Scientist: The target is a bacterial protein-tyrosine-phosphatase: MHLLFLCSQNKRRSLTAEKLFDGQNGHQARSAGTENNARIKLTPGLVGWADIIFCMEKKHVRRLKEKYSDIIADKTVICLNIPDDYSYMDDDLCELFESVVPEYL

The starting antibody Fv, numbered sequentially along each chain, is: VH: EVQLVQSGAEVKKPGASVKVSCKASGYTFTYYRIHWVRQAPGQGLEWIGGIFPLVGTAIYRRKFQGRVTMTADTSTSTVYMELSSLRSEDTAVYYCARSHKGGAHYWGQGTLVTVSS VL: DVQVTQSPSSLSASVGDRVTITCRSSQSVTPDDGSNSLSWYLHKPGKAPQLLIYEISNRASGVPDRFSGSGSGTDFTLTISSLQPEDFATYYCMQYYWKPFTFGQGTKVEIK

This is the structural model for those sequences.
Amino acid sequence: MHLLFLCSQNKRRSLTAEKLFDGQNGHQARSAGTENNARIKLTPGLVGWADIIFCMEKKHVRRLKEKYSDIIADKTVICLNIPDDYSYMDDDLCELFESVVPEYL
Amino acid sequence: EVQLVQSGAEVKKPGASVKVSCKASGYTFTYYRIHWVRQAPGQGLEWIGGIFPLVGTAIYRRKFQGRVTMTADTSTSTVYMELSSLRSEDTAVYYCARSHKGGAHYWGQGTLVTVSS
Amino acid sequence: DVQVTQSPSSLSASVGDRVTITCRSSQSVTPDDGSNSLSWYLHKPGKAPQLLIYEISNRASGVPDRFSGSGSGTDFTLTISSLQPEDFATYYCMQYYWKPFTFGQGTKVEIK
């Protein structure tokens, strides 16, 4: 499956998730940020590419729906409720993702 | 607001065990590791270990391995640290702390454990 | 275990002084994976430790601008640009990349 992970800046949470899941169990993972200054800004192409979209917080779901509601109408959108309280590749963050993400796959 | 509230002071004899609690509130309990840190009189801060409540896994500093057990009760949002085979050098203030980007931003008030004959 | 050594062990200073504390780890805590796993704490007797700096240089919420952190690899610095009366305390760095996590031995900042 194609997995898309979203947070605000794509520097910590969503980038960590991409690294953990890309190429695992036949999945492809990508990540993006919802903000203009993100490392990789979300595009219509990434949204269209995804089978499942994982948002870190409800505000990311709202930004996704504001801009791409037509593209996501038939896609699975999951909010993980993971706040911006972790460093990139934080062991705790990795354990959290590995515990919760597979439940949706 | 994030709060960590610890159990009260304890006085123990050498060879006994002590179990200190740390009740968390104001955040998603299972998403954050709780660390335990102590300070013996006249000494610096010493990391004991940490528990990740979501899966119940704990990591301990080697010098405490075999004497320390950390557990989490998700129904009460409480972590416990049990230290067995107490010695006089285990006299210290014990703190629980919640991680924030690898640092420990939120701390319990501390629990004095005194080990004396 | 990764050894973390602070310098100096203690210092005396006056209000308004610039204070610099150094921290050296025996292994890099800024490896090529982008980690910046070094934090600084303030600790006063009878109080819980207070996080000052995380990820080498980021001030924790509510920490005054006079506190700053810098460094990379194995060498790190906490700077207090103008010491205030409430800043007399013991300061600790902590590395949190290598397990077990380790604190420096502490630097006591005393009034001159």

All structures and binding effects here are model predictions, not measurements.

What does T to I at heavy position 57 do?

Colleague: It is predicted to diminish binding. Heavy T57, in CDR-H2, hydrogen-bonds to target E95. Isoleucine has no hydroxyl for that bond, a likely cause, though the variant cannot be placed reliably on the target.

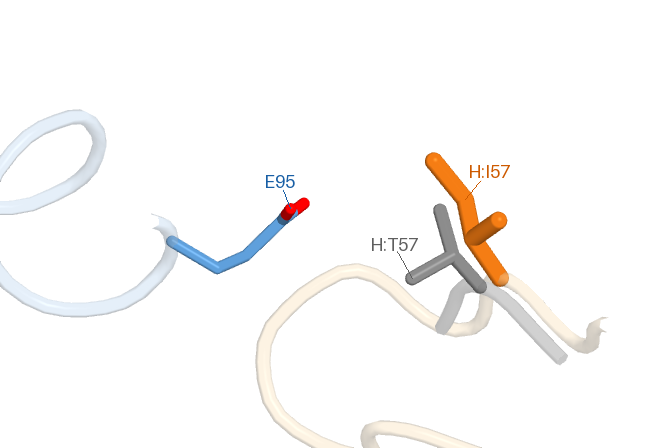
T to I at heavy 57 beside target E95, with the old side chain gray, the new one orange and target residues blue. Dashes in these pictures mark polar contacts in a single prediction; the discussion ignores those that don't recur across predictions.

Scientist: And Y to V at heavy position 31?

Colleague: Predicted binding diminishes. In CDR-H1, heavy Y31 rests against target I82 and L96 and hydrogen-bonds to the target L80 backbone, while its own backbone bonds to target Y86. Valine's placement is uncertain, but it may be too short for this hydrophobic patch.

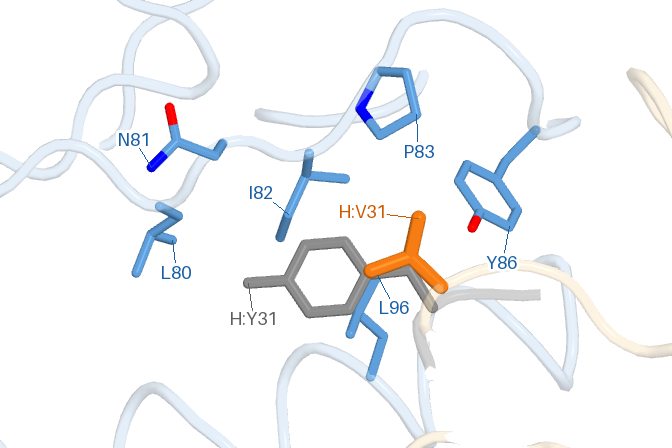
Y to V at heavy 31, with target L80, I82, Y86 and L96.

Scientist: What about G to T at heavy position 102 with P to E at light position 31?

Colleague: The pair is predicted to diminish binding. Heavy G102, in CDR-H3, only grazes target S87 and D90, and light P31, in CDR-L1, has no stable contact. With no dependable structure for the variant, the contacts leave this unexplained.

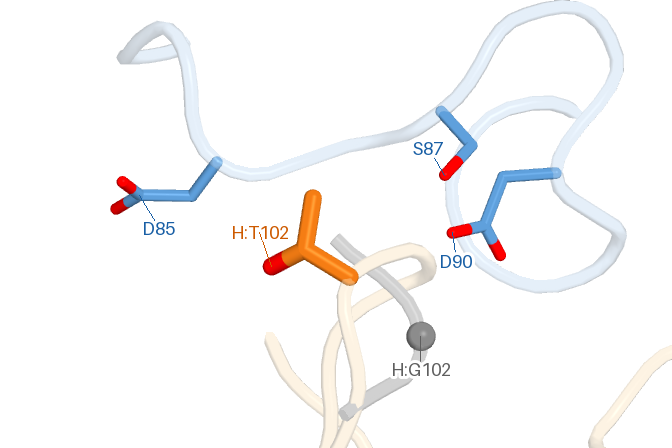
G to T at heavy 102, overlaid on the earlier pose, with target D85, S87 and D90.

Scientist: How does Y to F at heavy position 31 fare?

Colleague: Predicted binding is essentially unchanged. Phenylalanine keeps the contact with target L96 and the backbone bond to target Y86, but loses target L80 and I82. The tyrosine hydroxyl therefore looks dispensable. The starting design remains the current lead.

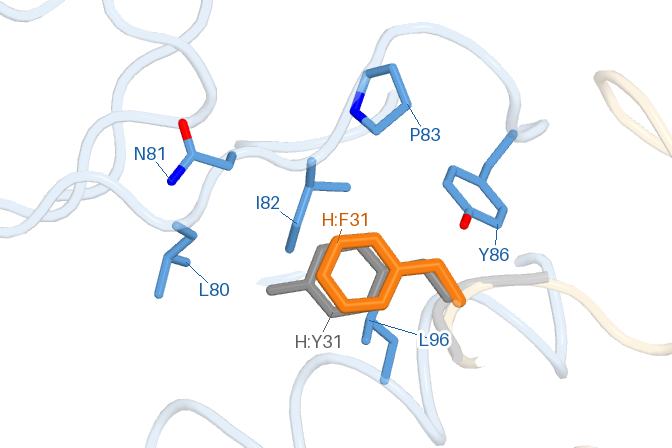
Y to F at heavy 31, with target L80, I82, Y86 and L96.

Scientist: And V to D at heavy position 55 with R to T at heavy position 98?

Colleague: Together they are predicted to diminish binding. Heavy V55, in CDR-H2, brushes target S99, and heavy R98, in CDR-H3, forms a salt bridge with target D85. The new contacts are uncertain, but both substitutions make the binder more negative, which may suit this acidic surface poorly.

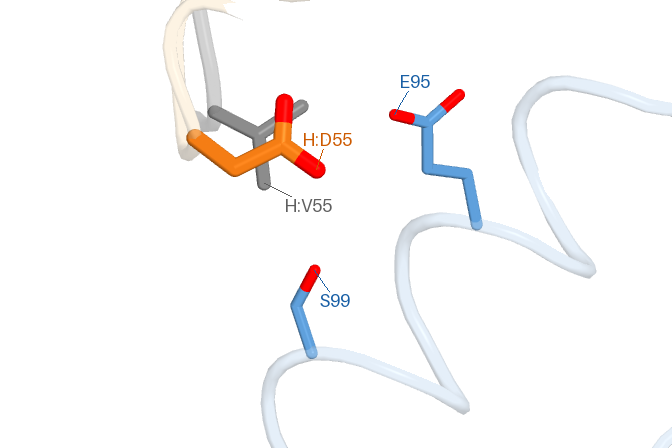
V to D at heavy 55, with target E95 and S99.

Scientist: What happens with K to T at light position 99?

Colleague: Binding is predicted to diminish. Light K99, in CDR-L3, forms a salt bridge with target D91. No trustworthy arrangement emerges for the variant, but a short, neutral threonine cannot replace that charge pair, which probably explains the loss.

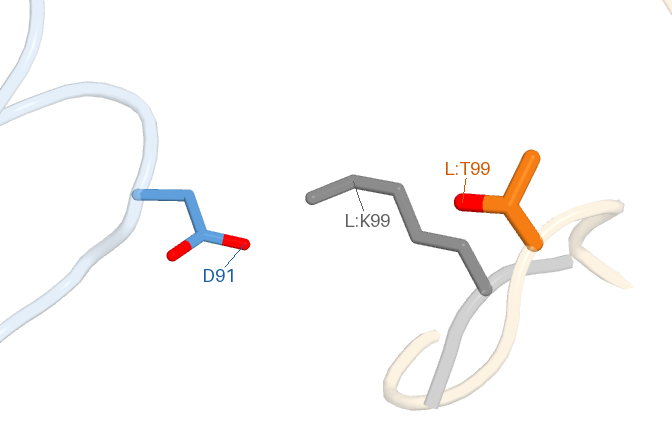
K to T at light 99, with target D91.

Scientist: And K to N at heavy position 101?

Colleague: Predicted binding stays about level, so the current lead stands. Heavy K101, in CDR-H3, lies along target D84, D85 and Y86 and forms a salt bridge with that D84, but sits near the positive target R12. Asparagine gives up both the bridge and the repulsion, and hydrogen-bonds to the backbone of target Y86 and S87. These changes may cancel.

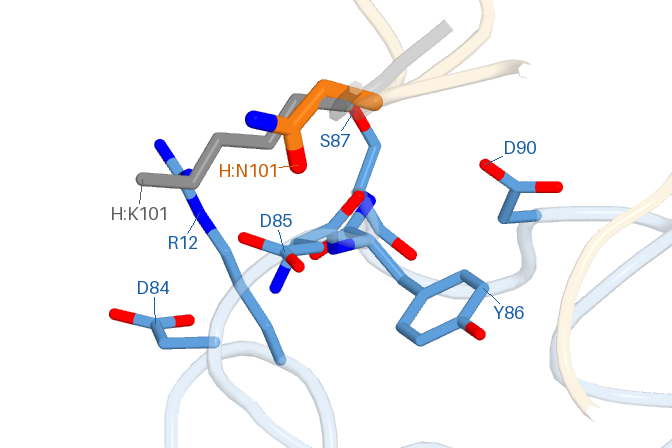
K to N at heavy 101, with target R12 and D84 through S87.

Scientist: What about K to F at heavy position 101?

Colleague: This substitution is predicted to boost binding. The ring packs against target R12, D84, D85 and Y86, and the backbone bond to target D85 survives. Asparagine also removes the repulsion, so the advantage probably comes from the broad aromatic surface. Despite losing lysine's salt bridge and the one between heavy R33 and target E95, this variant becomes the current lead.

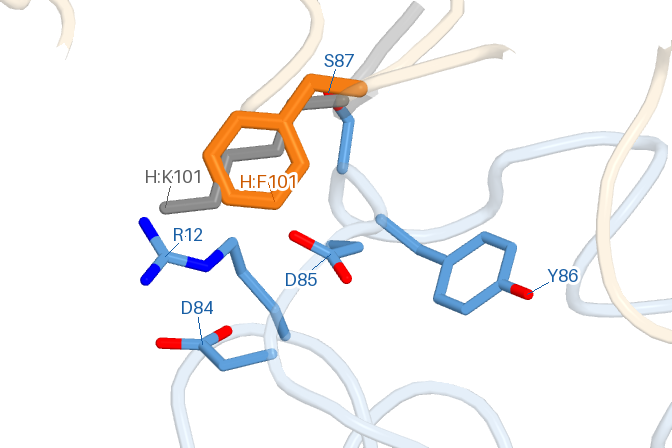
K to F at heavy 101, with target R12 and D84 through S87.

Scientist: On that background, what do Y to I at heavy position 31 and D to E at light position 32 do?

Colleague: They are predicted to boost binding greatly, and both are carried forward. Heavy I31 trades target L80 and I82 for P83, keeping target L96 and the backbone bond to target Y86. Light 32, in CDR-L1, makes no lasting contact before or after.

Elsewhere, heavy R33 and T57 gain bonds to target E95 and heavy H100 settles against target D85, while heavy L54 leaves target L96 and heavy R98 loses its salt bridge. Isoleucine, larger than valine but smaller than the aromatic residues, may let the interface seat better, though neither substitution is tested alone.

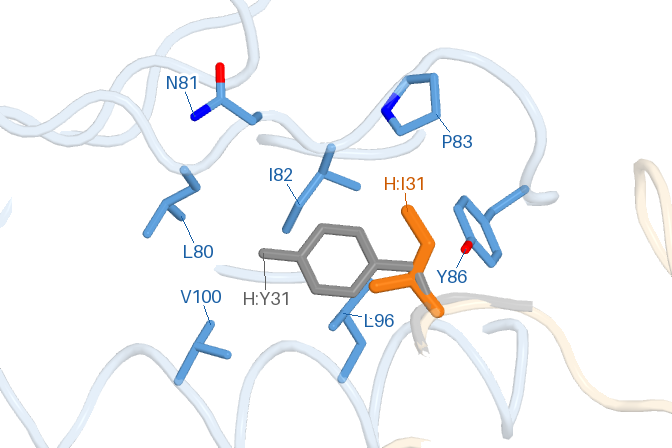
Y to I at heavy 31, with target L80, I82, P83, Y86 and L96.

Scientist: And I to Y at heavy position 31 with P to E at light position 31?

Colleague: Predicted binding diminishes sharply. Tyrosine recovers target L80 and I82 but leaves target P83, and light 31 still has no steady partner. Heavy L54 and R98 regain their contacts, while heavy T57 loses its bond to target E95, heavy H100 its packing with target D85, and light D33 its bond to target Y88. This partial reversal suggests that heavy 31 influences the seating, although light E31 could contribute.

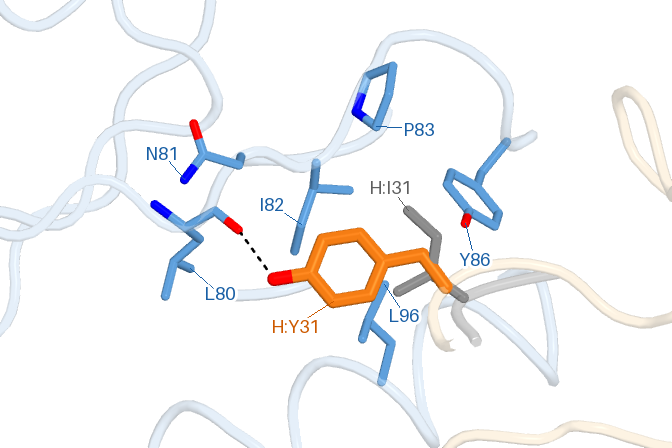
I to Y at heavy 31, with target L80, I82, P83, Y86 and L96.

Scientist: What if I to Y at heavy position 31 comes with G to T at heavy position 102?

Colleague: That combination is predicted to diminish binding greatly. Tyrosine again swaps target P83 for L80 and I82. Heavy T102 presses against target D85, and neighbouring heavy F101 loses its contact with target D84 and trades its backbone bond to target S87 for packing. Either substitution could be responsible.

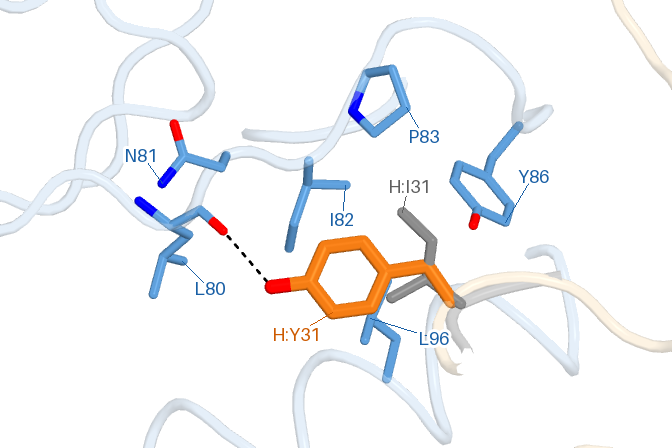
I to Y at heavy 31, with target L80 through P83, Y86 and L96.

Scientist: How about H to V at heavy position 100?

Colleague: Binding is predicted to diminish steeply. In the current lead, this CDR-H3 histidine both touches and hydrogen-bonds to target D85. Valine keeps the packing but cannot make the bond, suggesting that the carboxylate needs a polar partner here.

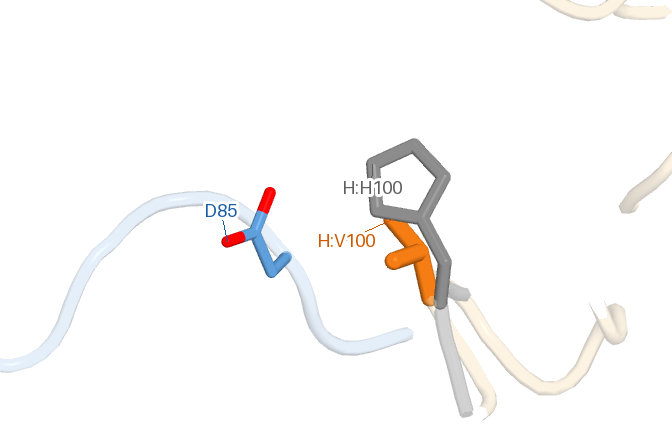
H to V at heavy 100, with target D85.

Scientist: And G to T at heavy position 102 with S to I at light position 35?

Colleague: Predicted binding is greatly diminished. Light S35, in CDR-L1, hydrogen-bonds to the target Y88 backbone, whereas isoleucine leans against the polar target S87 and D90. Heavy T102 finds no stable contact, and heavy F101 loses target D84. The missing hydrogen bond may matter, but the two effects cannot be separated.

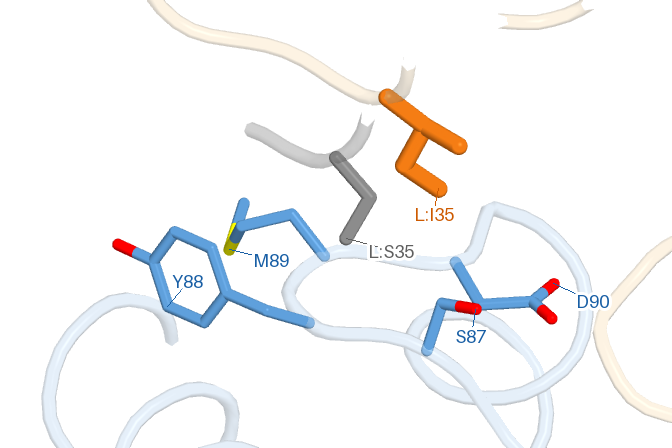
S to I at light 35, with target S87 through D90.

Scientist: What does E to R at light position 55 do?

Colleague: It is predicted to diminish binding severely. Light E55, in CDR-L2, hydrogen-bonds to target S87. Arginine loses that bond and puts a positive charge near target R12, so repulsion is a plausible cause. Heavy F52 gains contact with target D92, but heavy Y32 loses target Y86, heavy F101 its bond to target S87, and light D33 its bond to target Y88.

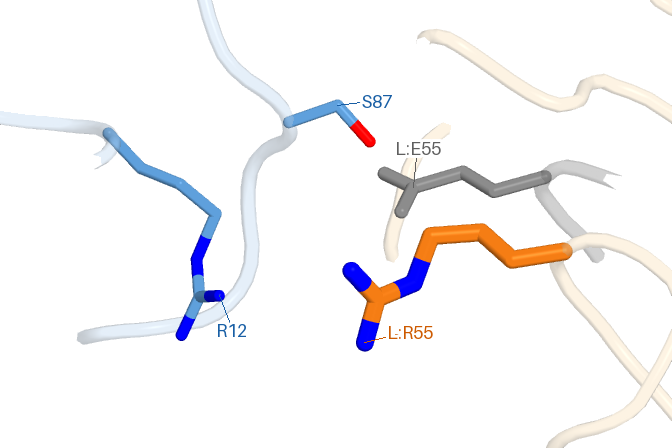
E to R at light 55, with target R12 and S87.

Scientist: And G to T at heavy position 102 alone?

Colleague: By itself, it is predicted to diminish binding greatly. Glycine only skims target S87 and D90, and the variant has no reliable placement, so contacts do not explain the drop. The loop may need glycine's small size or backbone freedom, which would fit every variant with threonine here.

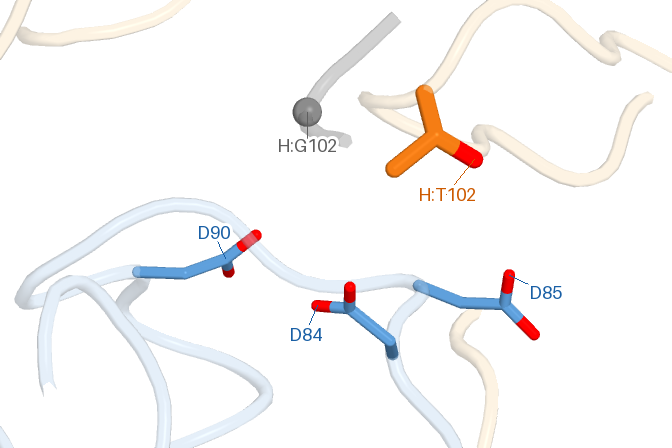
G to T at heavy 102, overlaid on the earlier pose, with target D84, D85 and D90.

Scientist: Which design is best overall?

Colleague: The one combining Y to I at heavy position 31, K to F at heavy position 101 and D to E at light position 32. Together these are predicted to boost binding greatly over the start, with moderate confidence in the modelled interface.

Its sequence is: VH: EVQLVQSGAEVKKPGASVKVSCKASGYTFTIYRIHWVRQAPGQGLEWIGGIFPLVGTAIYRRKFQGRVTMTADTSTSTVYMELSSLRSEDTAVYYCARSHFGGAHYWGQGTLVTVSS VL: DVQVTQSPSSLSASVGDRVTITCRSSQSVTPEDGSNSLSWYLHKPGKAPQLLIYEISNRASGVPDRFSGSGSGTDFTLTISSLQPEDFATYYCMQYYWKPFTFGQGTKVEIK

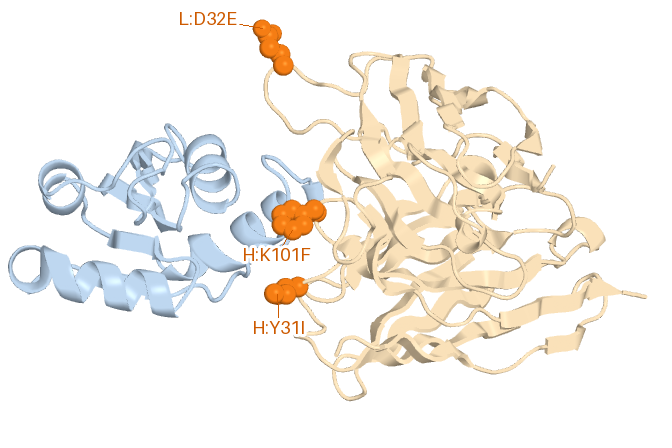
The final complex, with the target pale blue, the binder pale orange and side chains that differ from the start as orange spheres.

Scientist: So what does this target want from a binder?

Colleague: The predictions favor positive or hydrogen-bonding partners for its acidic residues: heavy R33 for target D92 and E95, light K99 for target D91, heavy T57 for target E95, and heavy Y32 and H100 for target D85. Polar light D33, S35 and E55 hold target S87 and Y88.

They also favor hydrophobic packing against target L96 from heavy F52 and heavy 31, where isoleucine appears in the best design, along with an uncharged aromatic ring at heavy 101 and glycine at heavy 102. They argue against valine at heavy 31, positive charge at light 55 near target R12, and removing the bonding groups of heavy T57, heavy H100 or light K99.